Q: The target is a barstar (barnase inhibitor) domain-containing protein from Winkia, possibly just one domain of it: MDIISRQFFPHLEGRVVENIWPYLTGEYQKIVNFDASVGEFWDAMGSALEGASVAGYRVPEELLKAVEEECDDLSYAPDSIDRWIATRFLDKIRAFDDVPASVS

The starting binder is this nanobody: QVQLQESGGGLVQAGGSLRLSCAASGYPFSRYVMGWYRQAPGKEREFVAAILPSGDTFYADSVKGRFTISRDNAKNTVYLQMNSLKPEDTAVYYCAAFRLLRASLAYWGQGTQVTVSS

The two are predicted to dock like this:
């Protein structure tokens, strides 16, 4: 299953989804494509990150950091749970092992 | 129309257990993060637990090991099993539904009171 063309994604969301896409199950690929098809690109990226977590895929740190920075820009209330959950969720992805060098 | 309805609250003695339920309608439940939050009198609302569509769970440190969140997508229901309850757990408990990374756009239930007596 091919992703919806990257040219329709905002820059960050497109980079994240494109990076994760090969590691997603077919079910998660359908969810990501559905979110993108209705113009919900931030949600499409969120679904891709959930699929990365299911796959145990360690998304590159520069992408995770960019997502966190954008979440900070979107969540400025002192009681914003977005930041708390985002931090813990992304830290879970950050904690996955890289592909061992002896395998690749 | 998104609707969330909590149930299962009540009065319980310290050390006891309660199970909260939150029935959801009006949205594709299986694609939402479901969460539990609580607010004690005179305090800010605080995060308790969340469960992602993937099944991943997250807990506040104050409840870890005592509370368990679960979901049943076939019933559009999320649960919070609360064990080893303490008077400090006394609060109104709120169910929330949100997309990952967008909790500021959460839908909220009306809340259910949990009172833990000493």
């Amino acid at each position: 299953m091919d992703i919806i063309s990257r040219q329709f994604f905002p820059h960050l969301e497109g980079r994240v989804v494109e990076n994760i896409w090969p590691y997603l199950t077919g079910e998660y690929q359908k969810i990501v494509n559905f979110d993108a098809s209705v113009g919900e690109f931030w949600d499409a990226m969120g679904s891709a990150l959930e699929g990365a977590s299911v796959a145990g895929y360690r998304v590159p740190e520069e992408l995770l950091k960019a997502v966190e920075e954008e979440c900070d820009d979107l969540s400025y209330a002192p009681d914003s749970i977005d930041r708390w959950i985002a931090t813990r969720f992304l830290d879970k992805i950050r904690a996955f092992d890289d592909v061992p060098a002896s395998v690749s | 129309q998104v609707q969330l309805q909590e149930s299962g609250g009540g009065l319980v003695q310290a050390g006891g257990s309660l199970r909260l339920s939150c029935a959801a309608s009006g949205y594709p439940f299986s694609r939402y993060v479901m969460g539990w939050y609580r607010q004690a009198p005179g305090k800010e609302r605080e995060f308790v637990a969340a469960i992602l569509p993937s099944g991943d769970t997250f807990y506040a440190d104050s409840v870890k090991g005592r509370f368990t969140i679960s979901r049943d997508n076939a019933k559009n229901t999320v649960y919070l099993q609360m064990n080893s309850l303490k008077p400090e757990d006394t609060a109104v408990y709120y169910c929330a539904a949100f997309r990952l990374l967008r909790a500021s756009l959460a839908y909220w239930g009306q809340g259910t009171q949990v009172t833990v007596s000493s």

Where do they meet?

A: On a mostly helical surface of the target, combining hydrophobic residues such as W42, I85 and F89 with acidic ones such as D35, D43 and E50. All structures here are computed, and each change in binding reflects how a structure prediction model rates that variant's interface, with nothing measured. Numbering is sequential along each chain, without an antibody scheme. Each trial edits the nanobody and is compared with the template, the best design so far.

Q: What do R99N and L101A do to the starting design?

A: Both sit in CDR3. R99 forms salt bridges with target D35 and D43, while L101 nestles against target W42, C71 and A86. Predicted binding is sharply reduced, and no reliable pose emerges. Losing both a positive charge and hydrophobic bulk probably leaves the loop poorly anchored.

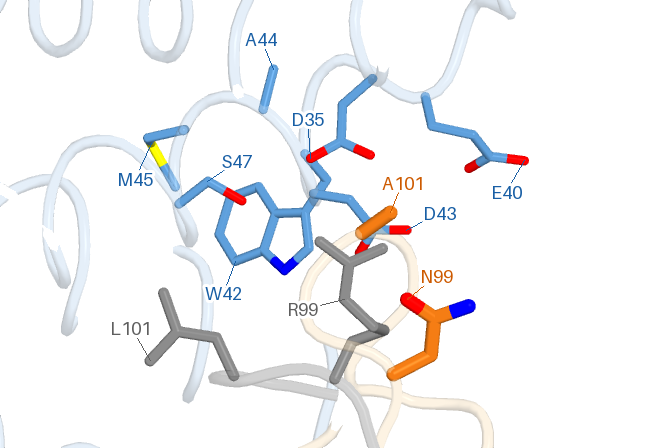
L101A and R99N overlaid on the template's pose near target D35, W42 and D43, with old side chains gray, new ones orange and target residues blue. Only one of the repeated predictions is pictured each time, with dashes for its possible hydrogen bonds; only those that persist from model to model count as bonds in the text.

Q: And P53V with L101G?

A: P53, in CDR2, rests against target E50, and L101 lies beside target W42. The modelled interface deteriorates severely, leaving the placement uncertain. Glycine would vacate leucine's pocket and loosen the loop, though valine may contribute too.

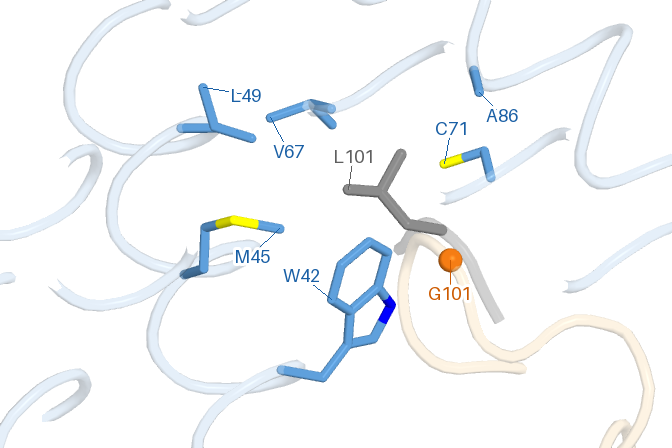
L101G overlaid on the template's pose near target W42, C71 and A86.

Q: What about R99A and L101V?

A: These replace the arginine pairing with target D35 and D43 and the leucine reaching target C71. Predicted binding is greatly reduced, with no dependable pose. Alanine cannot form salt bridges, and valine, although hydrophobic, may be too short.

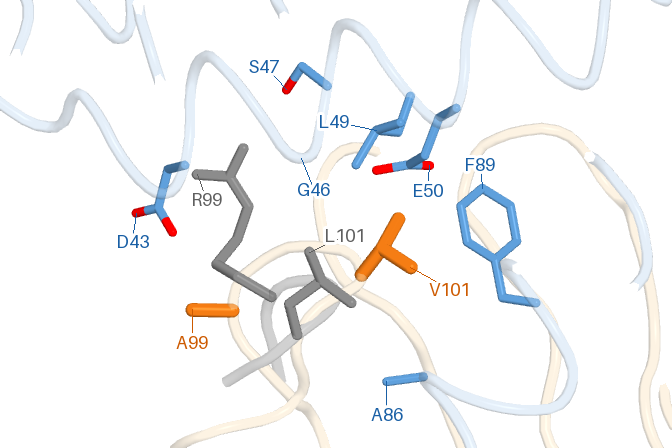
L101V and R99A overlaid on the template's pose near target D43, A86 and F89.

Q: How do P53T, F98T, L101M and R102F fare together?

A: P53 touches target E50, F98 covers target I85, L101 and R102 meet target W42, and R102 also pairs with target D43. The modelled interface deteriorates badly, and the binder finds no settled position. Lost packing and charge are plausible causes, but the edits cannot be separated.

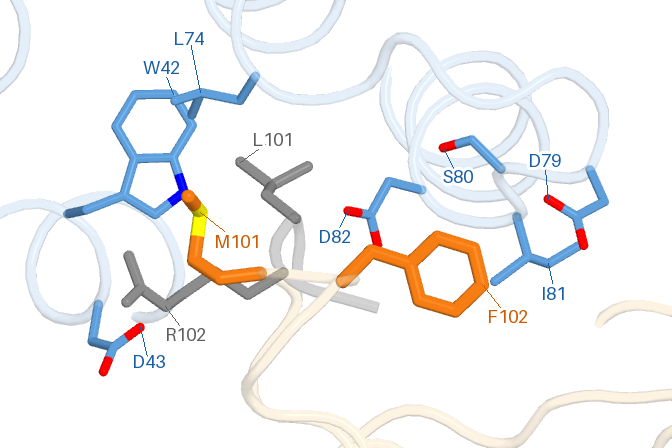
L101M and R102F overlaid on the template's pose near target W42, D43 and D82.

Q: What happens with R31Y, F58W, Y59P and R99F?

A: R31, in CDR1, leans on target I31. In CDR2, F58 meets target R88 and F89, and Y59 grazes target W84. R99 pairs with the target's aspartates. Predicted binding is heavily reduced, without a trustworthy pose. Phenylalanine cannot balance those acids, and proline may distort the backbone.

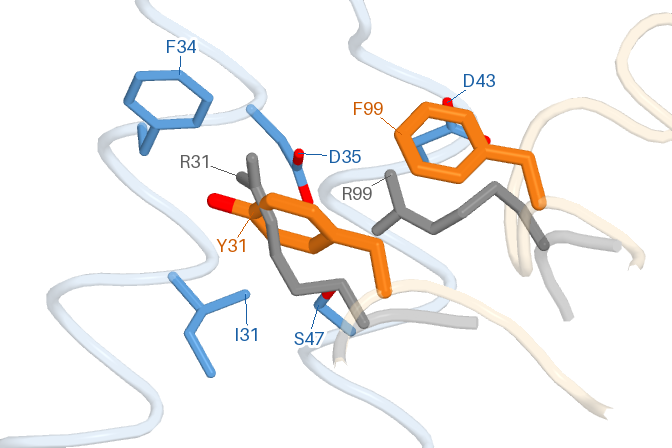
R31Y and R99F overlaid on the template's pose near target I31, D35 and D43.

Q: And D56K with S104L?

A: D56, in CDR2, hydrogen-bonds to target S53 and forms a salt bridge with target K92. S104, in CDR3, has no consistent partner. The modelled interface deteriorates drastically, and the pose is unresolved. Lysine facing lysine would turn attraction into repulsion, although S104L may also matter.

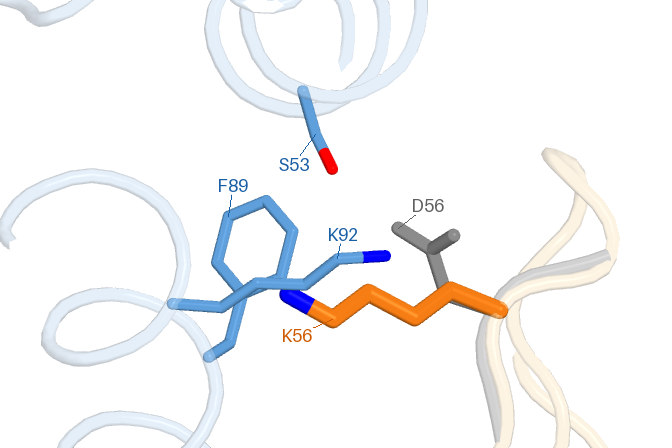
D56K overlaid on the template's pose near target S53, F89 and K92.

Q: What comes of P53G and F58Y?

A: P53 lies against target E50, and F58 against target R88 and F89. Predicted binding is improved, and this variant becomes the template. G53 makes a backbone hydrogen bond to E50, while Y58 covers target W84, I85 and R88. Glycine's flexibility may let the backbone approach the acid, and tyrosine keeps an aromatic face on the helix. Either could account for the gain.

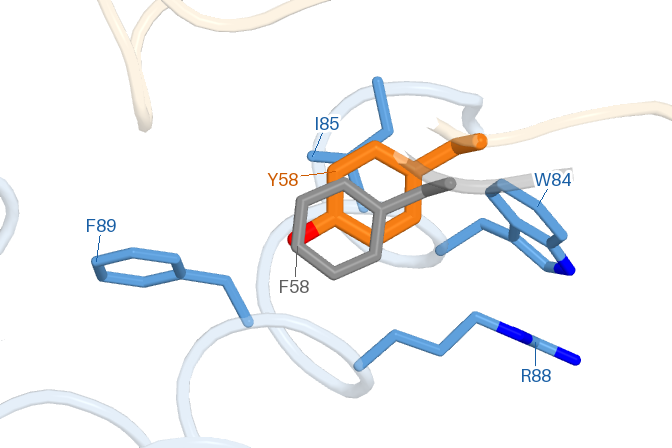
F58Y beside target W84, I85, R88 and F89.

Q: What do R99N and A103H do on that template?

A: R99 now hydrogen-bonds to target S47 besides pairing with the aspartates, and A103, also in CDR3, only brushes target D82. Predicted binding is steeply reduced, with no credible pose. Asparagine lacks arginine's reach and charge, and histidine might crowd the loop.

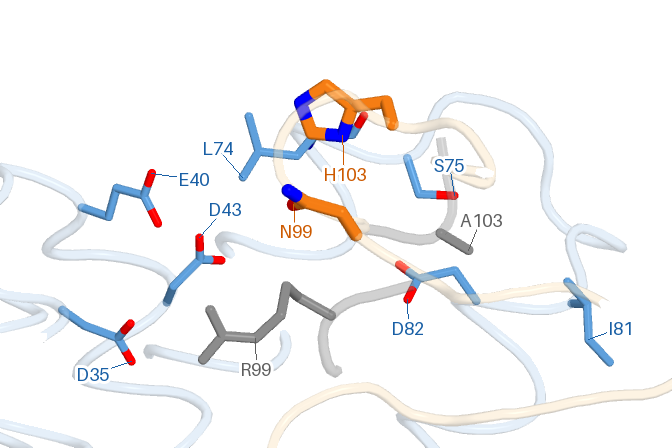
R99N and A103H overlaid on the template's pose near target D35, D43 and D82.

Q: How about P28N and S30R?

A: Neither of these CDR1 residues has a lasting contact with the target. The modelled interface improves, and both edits are carried forward. R30 forms salt bridges with target E27 and E50, hydrogen-bonds to target Y28 and lies along Y28 and I31. CDR3 gives up backbone hydrogen bonds to target D82. A long, positive side chain reaching these acids is the likelier cause, though N28, still without a partner, could reshape the loop.

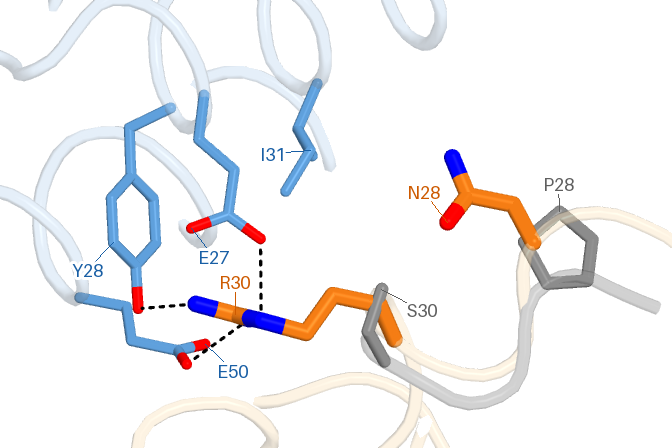
S30R and P28N near target E27, Y28, I31 and E50.

Q: What about R31P, D56E, T57A and L105E?

A: R31 now touches target I31 and F34 and pairs with target D35, while D56 pairs with target K92. T57 in CDR2 and L105 in CDR3 have no regular partners. Predicted binding is improved, so all four edits enter the template.

E56 keeps the salt bridge and also rests against K92, perhaps through its extra length. Binder R45, A50 and L100 gain packing on target I81, I85 and E50, respectively. Yet P31 only skims the surface, A57 stays out of contact, and E105 sits near the like-charged target D72, so the contacts explain the gain only partly.

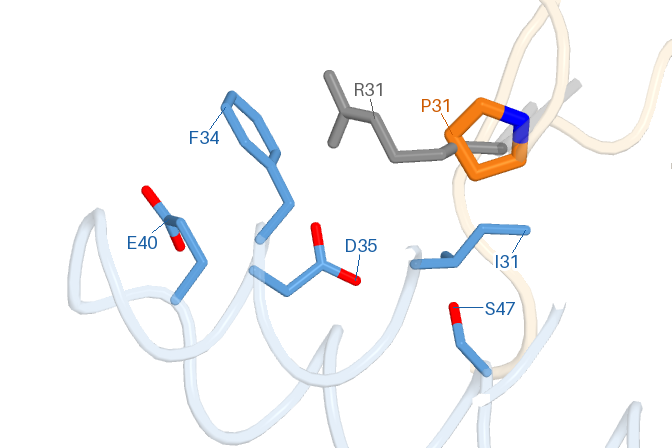
R31P near target I31, F34 and D35.

Q: And L52I with R99G?

A: L52, in CDR2, sits against target E50 and F89, and R99 engages target D35, D43 and S47. The modelled interface deteriorates sharply, with no clear placement. Glycine removes all of arginine's side-chain bonding, and isoleucine's branching may fit less well.

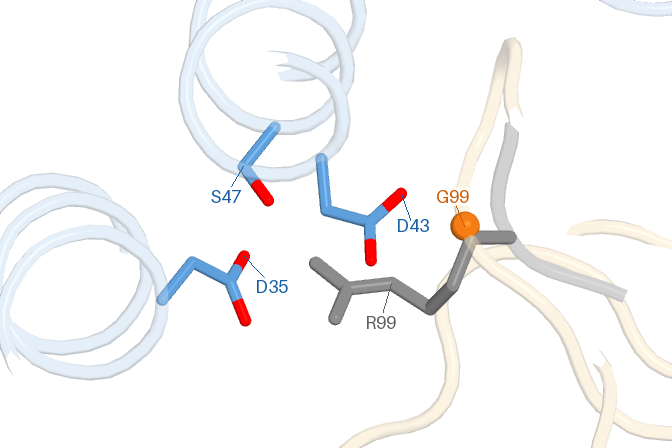
R99G near target D35, D43 and S47.

Q: What do R30K and L52N change?

A: R30 pairs with target E27, hydrogen-bonds to target Y28 and touches target I31, while L52 covers target E50 and F89. Predicted binding is greatly reduced. K30 still touches E27 and Y28 but loses the polar bonds, and N52 has no stable contact. Lysine's charge apparently does not reproduce arginine's bonding, and asparagine probably suits F89's ring poorly.

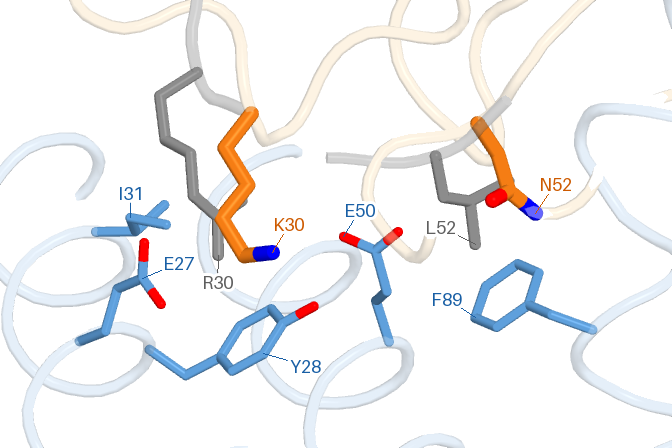
R30K and L52N near target E27, Y28, E50 and F89.

Q: How do Y59F and F98R turn out?

A: Y59 lightly touches target W84, and F98 lies on target I85. The modelled interface deteriorates. F59 remains marginal, while R98 leaves I85 to form a salt bridge with target D82, and binder L101 loses its contact with target L90. The new charge pair seemingly fails to repay the lost hydrophobic packing.

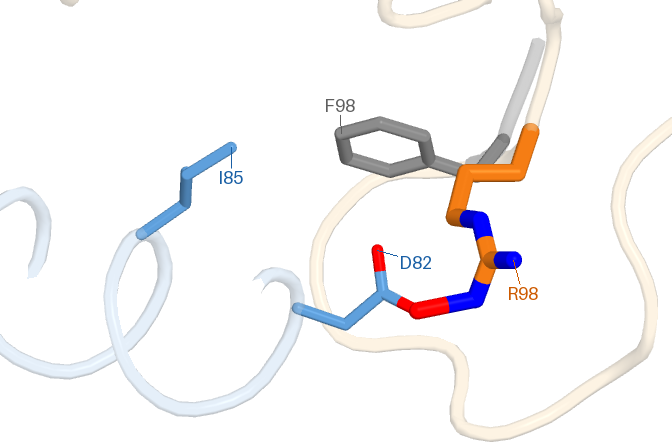
F98R beside target D82 and I85.

Q: What about R30A, Y58M, F98L and L101N?

A: R30 holds target E27 and Y28, Y58 and F98 share target I85, and L101 sits among target W42, C71, A86 and L90. Predicted binding is severely reduced, and no convincing pose appears. All three loops change, so the cause is uncertain, but polar asparagine seems ill suited to leucine's pocket.

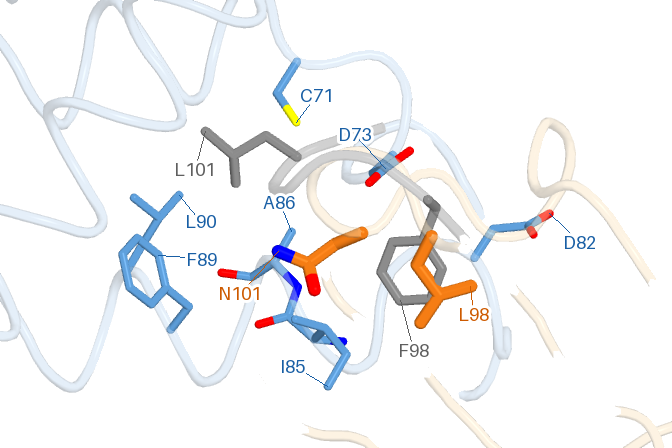
L101N and F98L overlaid on the template's pose near target C71, I85, A86 and L90.

Q: And L52I, G53F, S54N and L101I?

A: L52 touches target E50 and F89, the backbones of G53 and S54 hydrogen-bond to E50, and L101 fills the pocket by target W42. The modelled interface deteriorates heavily, leaving the pose in doubt. Phenylalanine may disrupt the CDR2 turn around E50, and either isoleucine could alter the packing.

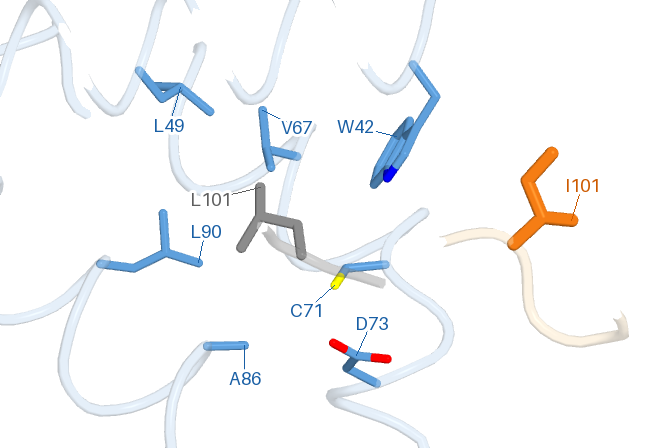
L101I overlaid on the template's pose near target W42, C71, A86 and L90.

Q: What follows from F98Y and R99N?

A: F98 rests on target I85, and R99 bonds with target D35, D43 and S47. Predicted binding is sharply reduced. Y98 shifts to target D82, hydrogen-bonding to it, while N99 manages only a hydrogen bond to D43. Neutral bonds probably cannot replace the salt bridges, and leaving I85 may add to the cost.

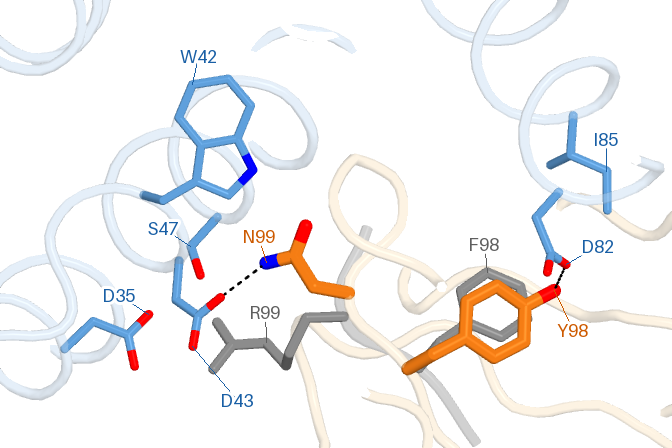
R99N and F98Y near target D35, D43, D82 and I85.

Q: How about P31W and Y58L?

A: P31 just grazes target I31, S47 and E50, whereas Y58 spans target W84, I85 and R88. The modelled interface deteriorates greatly. W31 settles against target I31 and F34, but binder R30 loses its contact with I31, and L58 reaches only I85. Tryptophan may displace its neighbour, and leucine likely covers too little of the helix.

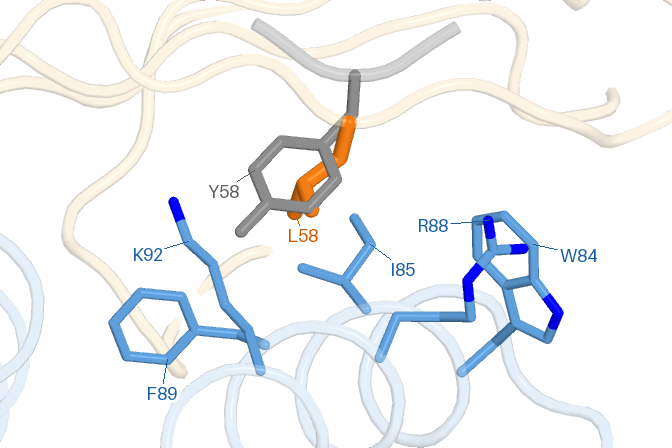
Y58L beside target W84, I85 and R88.

Q: What do L52H and L101S do?

A: L52 meets target E50 and F89, and L101 lies between target W42 and L90. Predicted binding is drastically reduced, with no reliable placement. Both edits put polar groups against hydrophobic surface, which probably makes burial less favorable.

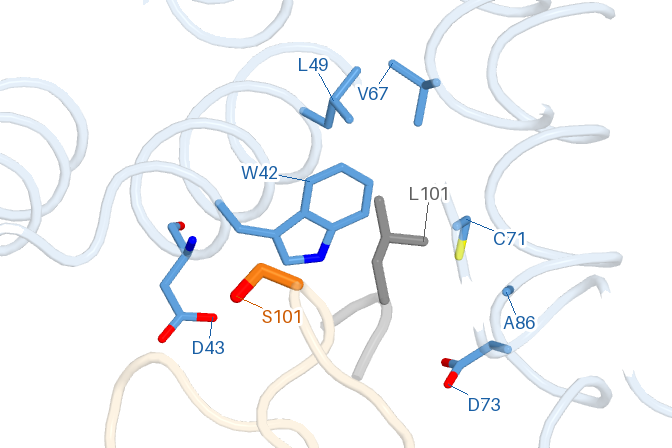
L101S overlaid on the template's pose near target W42, C71 and A86.

Q: And S54Y, L101I, R102H and A103R?

A: S54's backbone bonds to target E50, L101 occupies its pocket, R102 pairs with target D43, and the backbones of R102 and A103 bond to target D73. The modelled interface deteriorates severely. Y54 lies against target E50 and V54, and I101 keeps target W42 but trades C71 for F89. H102 turns to target D82, while R103 pairs with target E70. The new contacts apparently cannot make up for the lost bonds to E50, D43 and D73.

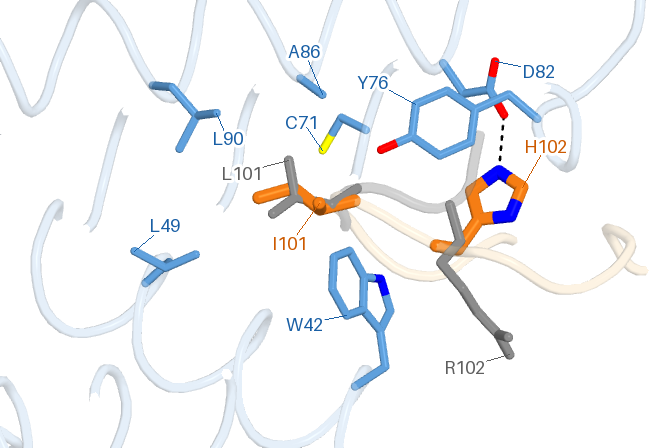
L101I and R102H near target W42, C71, D82 and L90.

Q: Which design comes out best overall?

A: The template carrying P28N, S30R, R31P, P53G, D56E, T57A, F58Y and L105E. Its predicted binding is greatly improved over the start, and its interface is modelled with confidence.

Its sequence is: QVQLQESGGGLVQAGGSLRLSCAASGYNFRPYVMGWYRQAPGKEREFVAAILGSGEAYYADSVKGRFTISRDNAKNTVYLQMNSLKPEDTAVYYCAAFRLLRASEAYWGQGTQVTVSS

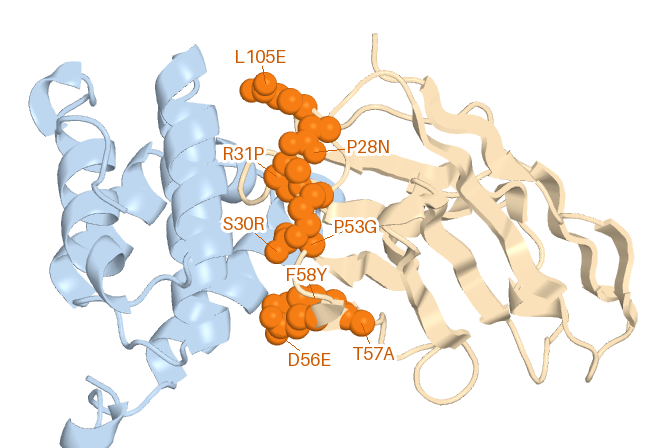
The whole final complex, with the target pale blue, the binder pale orange and side chains that differ from the start as orange spheres.

Q: So what does this target want from a binder?

A: The predictions favor a hydrophobic centre bordered by matched charges, although edits always came in groups, so individual roles are inferred. On the binder, leucine at 101 fills the pocket of target W42, C71, A86 and L90, and leucines at 52 and 100 cover target F89. Tyrosine at 58 and phenylalanine at 98 lie on target I85, while framework residues cover target I81 and W84.

Around that centre, the predictions favor arginine at binder position 30 for target E27, at 99 for target D35 and D43, and at 102 for D43. Position 56 suits an acid facing target K92. Small residues at 53, 54, 103 and 104 accompany backbone hydrogen bonds to target E50 and D73.

They disfavor shrinking, rebranching or adding polarity to the leucines at 52 and 101, removing the charge at 99, reversing it at 56, and trading packing on I85 for polar contacts with D82.